# Editing a minibinder against nucleoid-associated protein H7338_01405

The binder covered a methionine-rich helical surface near the N-terminus of its target, together with part of a loop near the C-terminus. The target was nucleoid-associated protein H7338_01405 from the Terrabacteria group, and the sequence used may represent just one domain of it.

Target sequence: MRNLGGGMGDMGKIMKQAQQMQAKLLEAQNELASVEVQGTSGGGLVKITVTGKHEVKSVTIAKEAVDPEDVETLEDLVLAACRDAISKANAVAQGKMNDATGGMPIPGMDKMF

Starting binder, 67 residues: SLSPEERELIERLEFMRRISQAFAEIFREWLARPGVSEGDRRLLEEGIREDERQIRDYERQIEELQQ

Co-folded model of the target and the binder:
């Protein structure tokens, strides 16, 4: 176990690192509101754009995906595009948290999102 | 009811509160280790007090928004 009382700057450096990490985590949280990711399905037939905080910004559906005789296929494509968008948004959020902490585990951090 | 802007501010305040809570817990764990010097003890205790002060301030702001 490393001695935390090992001299005139060791604890001060650790406290400063903790404060810097707190600031980086706040900055990362603020950035999530403006970052956008796009989920797709059907090779791009349905595209859904969300923010890092899961706000839906747009939906684009190609005419080729629309068949009045087969609404179920469109519903499946929309659901798949939504799930893809959320998965990508979660991946971006995780990446920003990992960057802010340098990969160090913080108790409860996964619950912060 | 809360506006979308107020909900976003509450979410941000909750996030900051949880960060301060996590660091206070880390500092308490370090205090519990054997061999902590008196100087390090004072720094850790000061860090905990600062985090707890921040938590109280965030909680107060959240309560004001929810009224």
């Amino acid at each position: 176990m490393r001695n935390l009382g090992g001299g005139m700057g060791d604890m001060g450096k650790i406290m400063k690192q903790a404060q810097q990490m707190q600031a980086k985590l706040l900055e990362a949280q603020n950035e999530l509101a403006s970052v956008e990711v796009q989920g797709t399905s059907g090779g791009g037939l349905v595209k859904i754009t969300v923010t890092g905080k899961h706000e839906v910004k747009s939906v684009t559906i190609a005419k080729e995906a629309v068949d009045p005789e087969d609404v179920e296929t469109l519903e499946d494509l929309v659901l798949a595009a939504c799930r893809d968008a959320i998965s990508k948004a979660n991946a971006v959020a995780q990446g920003k948290m990992n960057d802010a902490t340098g990969g160090m585990p913080i108790p409860g951090m996964d619950k912060m999102f | 009811s809360l506006s979308p802007e107020e909900r976003e501010l509450i979410e941000r305040l909750e996030f900051m509160r949880r960060i301060s809570q996590a660091f206070a817990e880390i500092f308490r764990e370090w205090l519990a280790r054997p061999g902590v010097s008196e100087g390090d003890r004072r720094l850790l205790e000061e860090g905990i007090r600062e985090d707890e002060r921040q938590i109280r301030d965030y909680e107060r702001q959240i309560e004001e928004l929810q009224q």

Along the binder's first helix, F15, M16, R18, I19, F23, F27 and W30 lay against a target strip running from I14 to Q29 and against target M112. From the second helix, D40, L43 and L44 gathered around target M11, and D51 hydrogen-bonded to target Q22.

All structures and outcomes here were computed predictions rather than measurements. Each round began from the current lead, the best design up to that point.

## Round 1: E11D

Binder E11, in the first helix, had no consistent contact with the target. E11D left predicted binding about where it was. The variant could not be placed on the target with confidence, so its contacts offered no explanation. The starting design remained the lead.

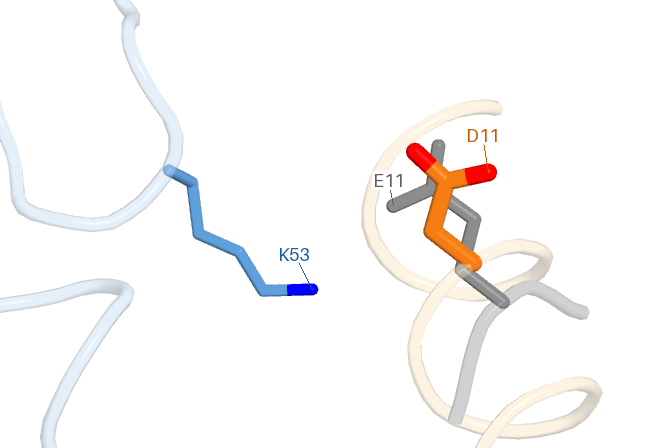
E11D and target K53, with the old side chain in gray, the new one in orange and the target residue in blue. These views use one predicted model apiece and draw its polar contacts as dashes; some don't hold up in repeat predictions, and the text doesn't count them.

## Round 2: R12Y, F15G and I26K

In the first helix, binder R12 grazed target L26 and N30, F15 rested on target L25, Q29 and M112, and I26 brushed target I106 and P107. The binder bearing all three edits was predicted to engage the target less tightly than the current lead. No reliable pose emerged. Losing the phenylalanine ring to a helix-weakening glycine was a plausible cause, though the edits were not separated. None was kept.

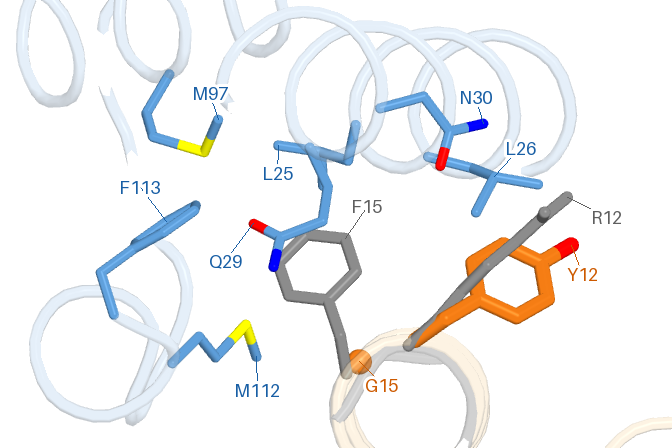
R12Y and F15G laid onto the earlier design's pose, near target L25, L26, Q29, N30 and M112.

## Round 3: S37R

Binder S37 sat in the loop between the helices, without a steady target partner. What S37R did to predicted binding was essentially nothing. The arginine skimmed target R2 and G7, while binder F15 picked up target L26 and binder I26 picked up target P107. A flexible side chain at the rim probably buried too little surface to matter, and the edit was dropped.

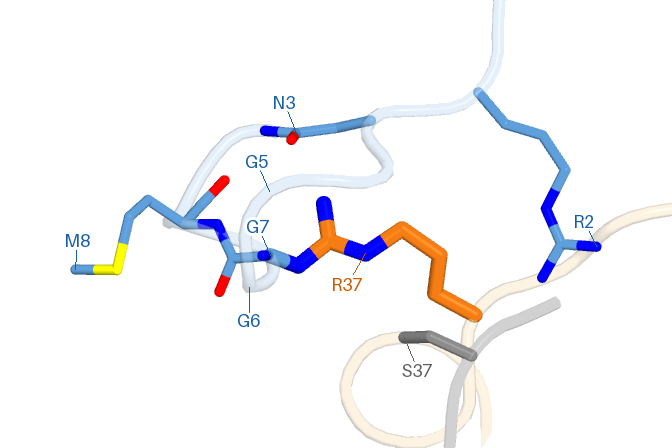
S37R with target R2, N3, G7 and M8.

## Round 4: Q54K

Binder Q54, in the second helix, lightly touched target Q22. With Q54K, predicted binding got better, and the variant became the current lead. The lysine also only grazed Q22, although binder I26 now settled against target P107. The local contacts did not explain the gain.

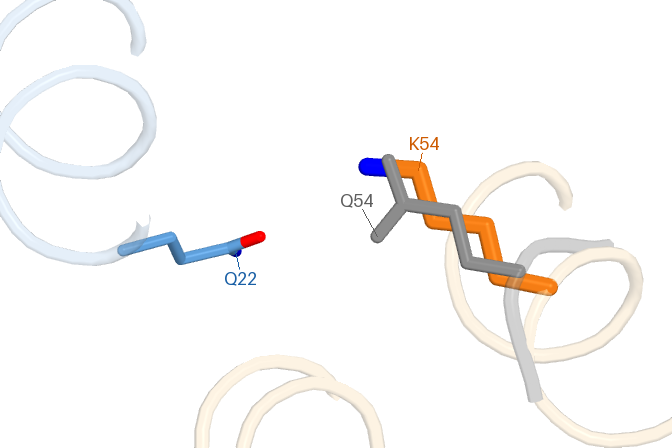
Q54K beside target Q22.

## Round 5: G39L

Binder G39, early in the second helix, just reached target M8. For G39L, the prediction moved in neither direction. The leucine lay against M8, and binder R18 gained a hydrogen bond to the backbone of target K111. Extra hydrophobic contact at this edge apparently added little, so the lead kept its glycine.

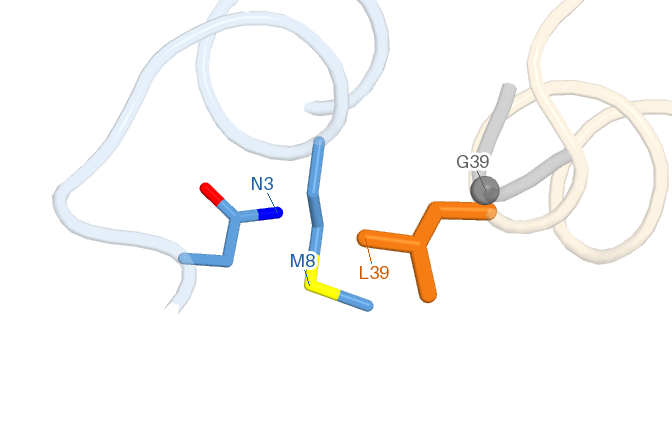
G39L with target N3 and M8.

## Round 6: R18Q, F23W and I26M

In the first helix, binder R18 leaned on target M112, F23 nestled among target A18, M21, Q22 and I106, and I26 met target P107. The edited binder was expected to hold the target less tightly than the current lead and was set aside. Its placement was uncertain. Tryptophan may have been too bulky for the space F23 filled, but either accompanying edit could have contributed.

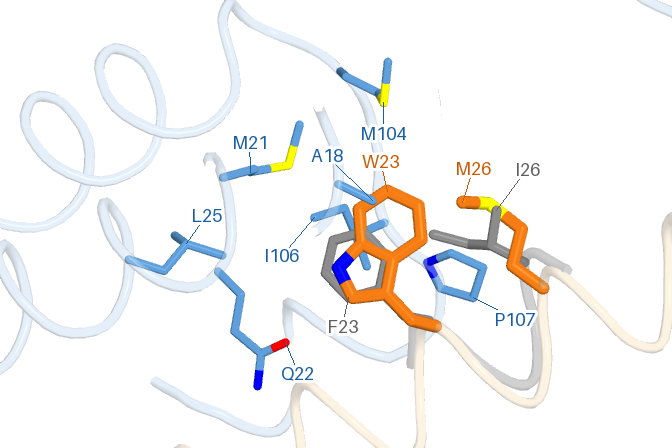
F23W and I26M among target A18, M21, Q22, I106 and P107.

## Round 7: R18H

Binder R18, resting on target M112, was next changed alone. The effect of R18H on modelled binding was negligible. Histidine lay against M112 too, suggesting that this contact did not require arginine's length or charge. The lead was unchanged.

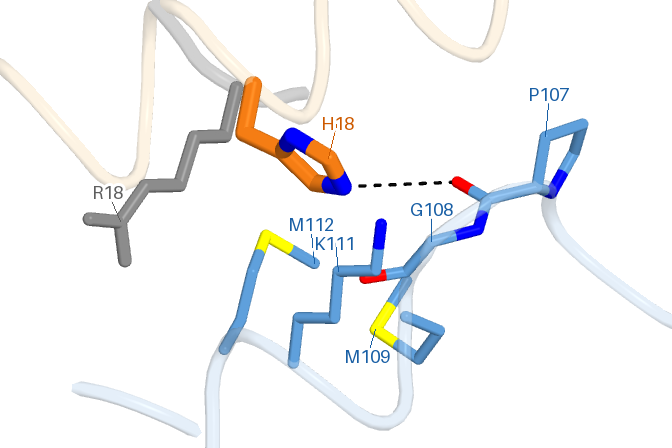
R18H beside target P107, G108, M109, K111 and M112.

## Round 8: D40I

Binder D40, near the start of the second helix, sat against target M11. When it came to D40I, predicted binding got worse, and the aspartate stayed. There was no dependable pose to show why. Although isoleucine would seem to suit a methionine neighbor, its branched shape or the loss of a polar group may have unsettled this end of the helix.

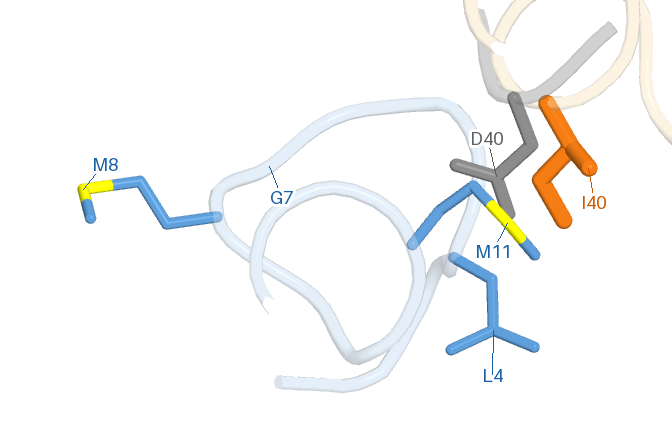
D40I with target L4, G7, M8 and M11.

## Round 9: M16A

Binder M16, in the first helix, pressed against target L26. M16A sent predicted binding sharply upward, making this variant the current lead. Alanine only brushed L26, and no new contacts accounted for the gain. The long methionine may have crowded the target helix, whereas a small, helix-favoring residue could let its neighbors seat more comfortably.

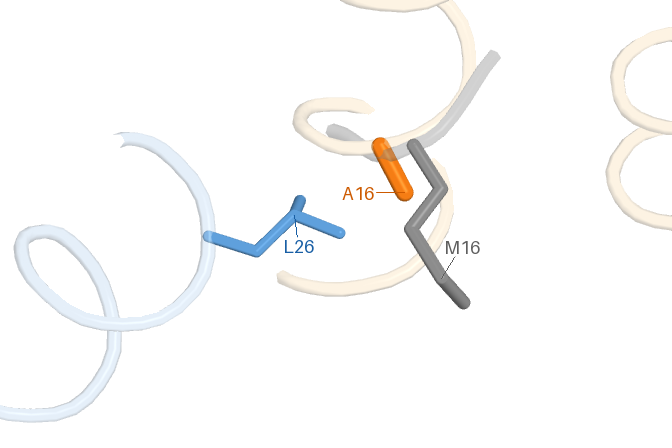
M16A opposite target L26.

## Round 10: F27R

Binder F27, in the first helix, covered target M15 and A18. The binder bearing F27R was predicted to engage the target far less tightly than the current lead. Arginine hydrogen-bonded to target Q22 instead. Binder L43 and L44 lost target M11, with L44 moving onto M15, and binder I26 lost target P107. Putting a charge on this nonpolar patch probably shifted the wider interface. The edit was discarded.

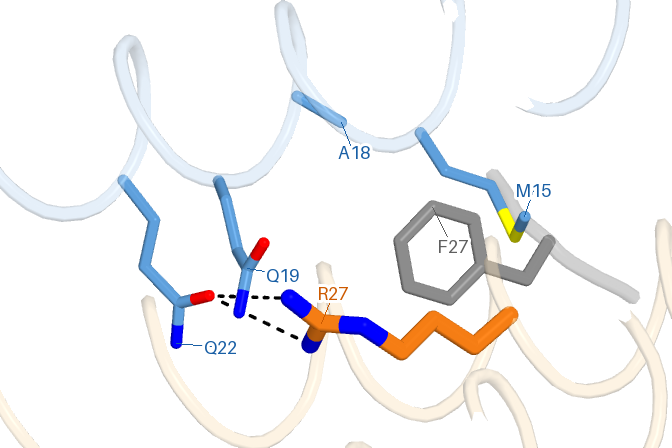
F27R with target M15, A18, Q19 and Q22.

## Round 11: E11D, I19V and A22G

In the lead's first helix, E11 grazed target K53, I19 lay against target Q22, L25 and M112, and A22 skimmed target I106, P107 and M112. What these edits did together was improve predicted binding, and all three entered the current lead.

D11 had no steady partner, while G22 still skimmed target I106 and P107. V19 kept target Q22 and L25 and exchanged M112 for L26 and M109. Binder F15 gained target M109, binder I26 gained target I106, and binder F23 lost target L25. Smaller residues at 19 and 22 may have let the target loop fit closer, but no single edit could be credited.

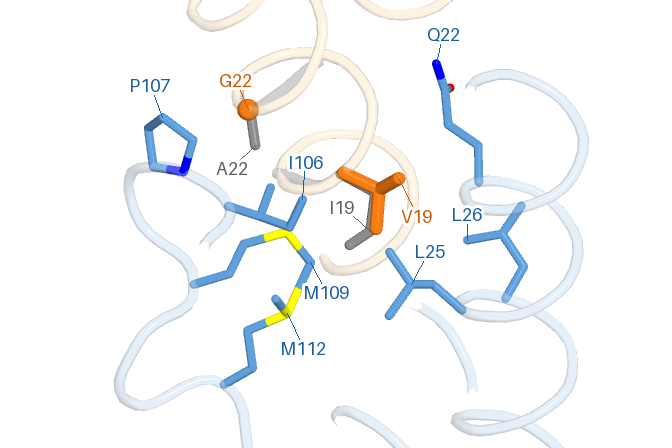
I19V and A22G with target Q22, L25, L26, I106, P107, M109 and M112.

## Round 12: I26T

Binder I26 now rested on both I106 and P107 of the target loop. With I26T, computed binding weakened. Threonine held P107 but not I106, and binder F15 and V19 both lost target M109. The shorter, more polar side chain likely supported this hydrophobic loop less well. Isoleucine was retained.

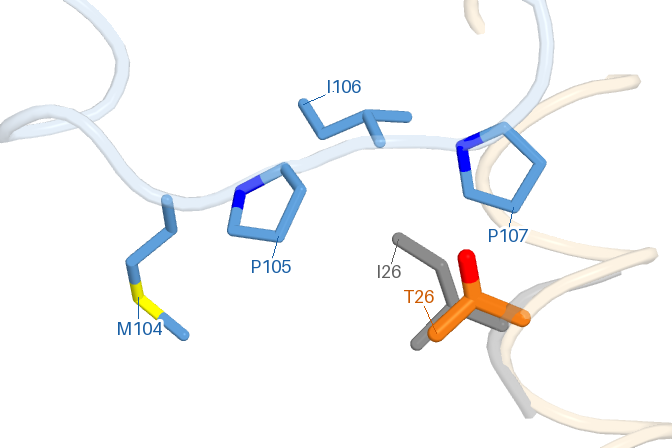
I26T beside target M104, P105, I106 and P107.

## Round 13: R12Q, R18M and L43I

Binder R12 lay against target N30, R18 hydrogen-bonded to the backbone of target G108, and second-helix L43 met target M11. Taken together, the edits moved predicted binding neither up nor down. Q12 only grazed target N30 and K53, M18 spread over target G108, M109 and M112, and I43 reached target M11 and M15. Binder V19 lost target M109. These changes may have offset one another or each mattered little, and none was carried forward.

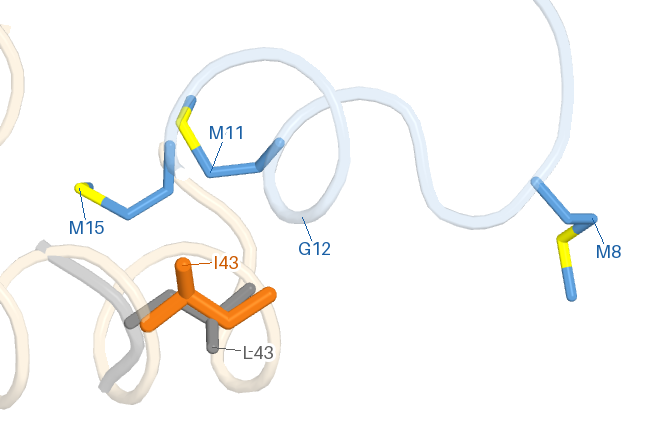
L43I with target M8, M11, G12 and M15.

## Round 14: D51E

Binder D51, in the second helix, hydrogen-bonded to target Q22. The D51E binder was predicted to engage the target about as tightly as the current lead. Glutamate preserved the bond, and binder K54 also bonded to Q22. Either length of acidic side chain seemed to serve, and the lead kept D51.

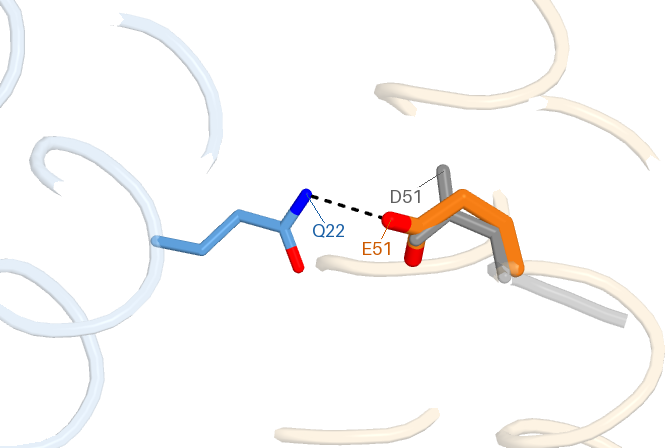
D51E beside target Q22.

## Round 15: R12Y, F15S and F27W

Binder R12 met target N30, and F27 covered target M15 and A18. Binder F15 was by now surrounded by target L25, L26, Q29, M97, M109, M112 and F113. The combined edits greatly reduced predicted binding and were not kept.

Y12 lay on target L26, S15 merely brushed target L26, Q29 and K53, and W27 still covered M15 and A18. Binder V19, E25 and W30 lost target M109, P107 and I14, respectively. Binder W30 and L44 gained target M11 and M15, respectively, and binder K54 hydrogen-bonded to target Q22. Emptying the hydrophobic pocket around F15 was the likeliest cause, though F15S was not tested alone.

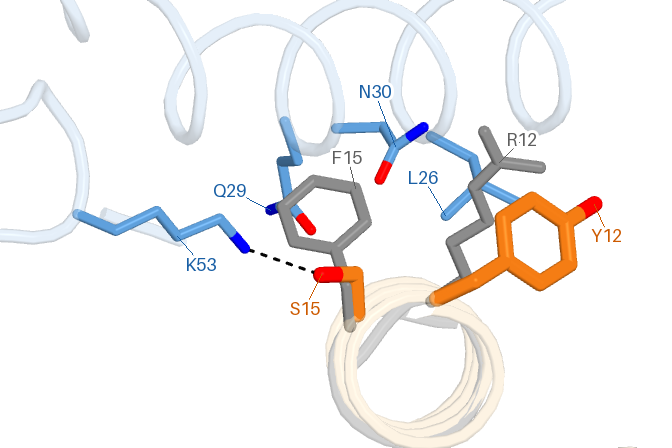
F15S and R12Y, with the old binder laid onto the new pose, near target L26, Q29, N30 and K53.

## Round 16: R18M

Binder R18 hydrogen-bonded to the backbone of target G108. With R18M alone, predicted binding stayed about where it was. Methionine lay across target G108, M109 and M112, while binder V19 lost M109. Nonpolar contact apparently substituted for the hydrogen bond with no net benefit, so arginine stayed.

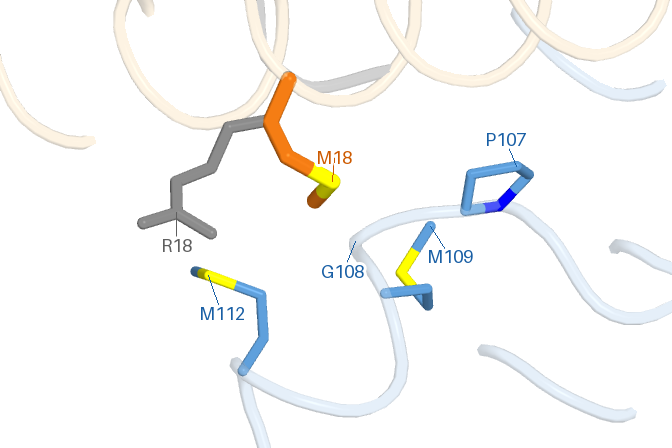
R18M with target P107, G108, M109 and M112.

## The design with E11D, M16A, I19V, A22G and Q54K

The round 11 design was the best overall. It was predicted to bind far better than the starting binder, and its interface was modelled with confidence.

Final sequence: SLSPEERELIDRLEFARRVSQGFAEIFREWLARPGVSEGDRRLLEEGIREDERKIRDYERQIEELQQ

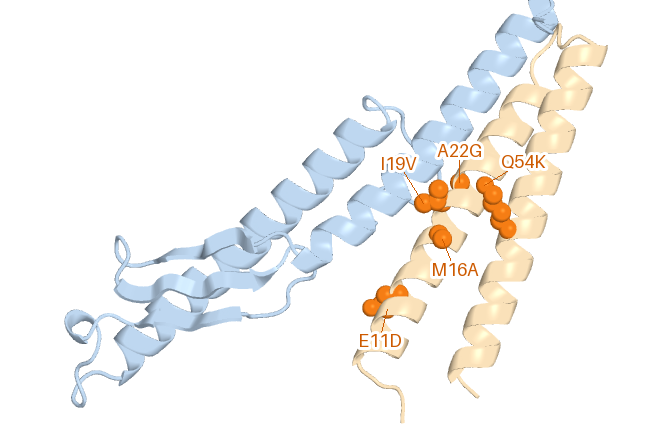
The whole final complex, with the target in pale blue, the binder in pale orange and side chains that differ from the start as orange spheres.

## What this target wants from a binder

The predictions favored a hydrophobic first-helix face that joined the target's helical strip to its C-terminal loop. Binder F15 filled the pocket around target L25 and M109, F23 bridged target M21 and I106, F27 covered target M15 and A18, and W30 met target I14. Binder I26 supported the loop at target I106 and P107. Single edits backed nonpolar side chains at 26 and 27, whereas the case for phenylalanine at 15 and 23 rested on contacts and combined edits.

Between these large residues, the predictions favored smaller ones: alanine at 16 most clearly, and valine at 19 and glycine at 22 as part of a combination. On the second helix, the favored design had D40, L43 and L44 around target M11, with an acidic residue at 51 and lysine at 54 near target Q22. Binder position 18 accepted arginine, histidine or methionine, and larger residues at 37 and 39 brought no predicted benefit.

The predictions argued against methionine at 16, threonine at 26, arginine at 27, isoleucine at 40, and combinations that removed the ring at 15 or enlarged it at 23.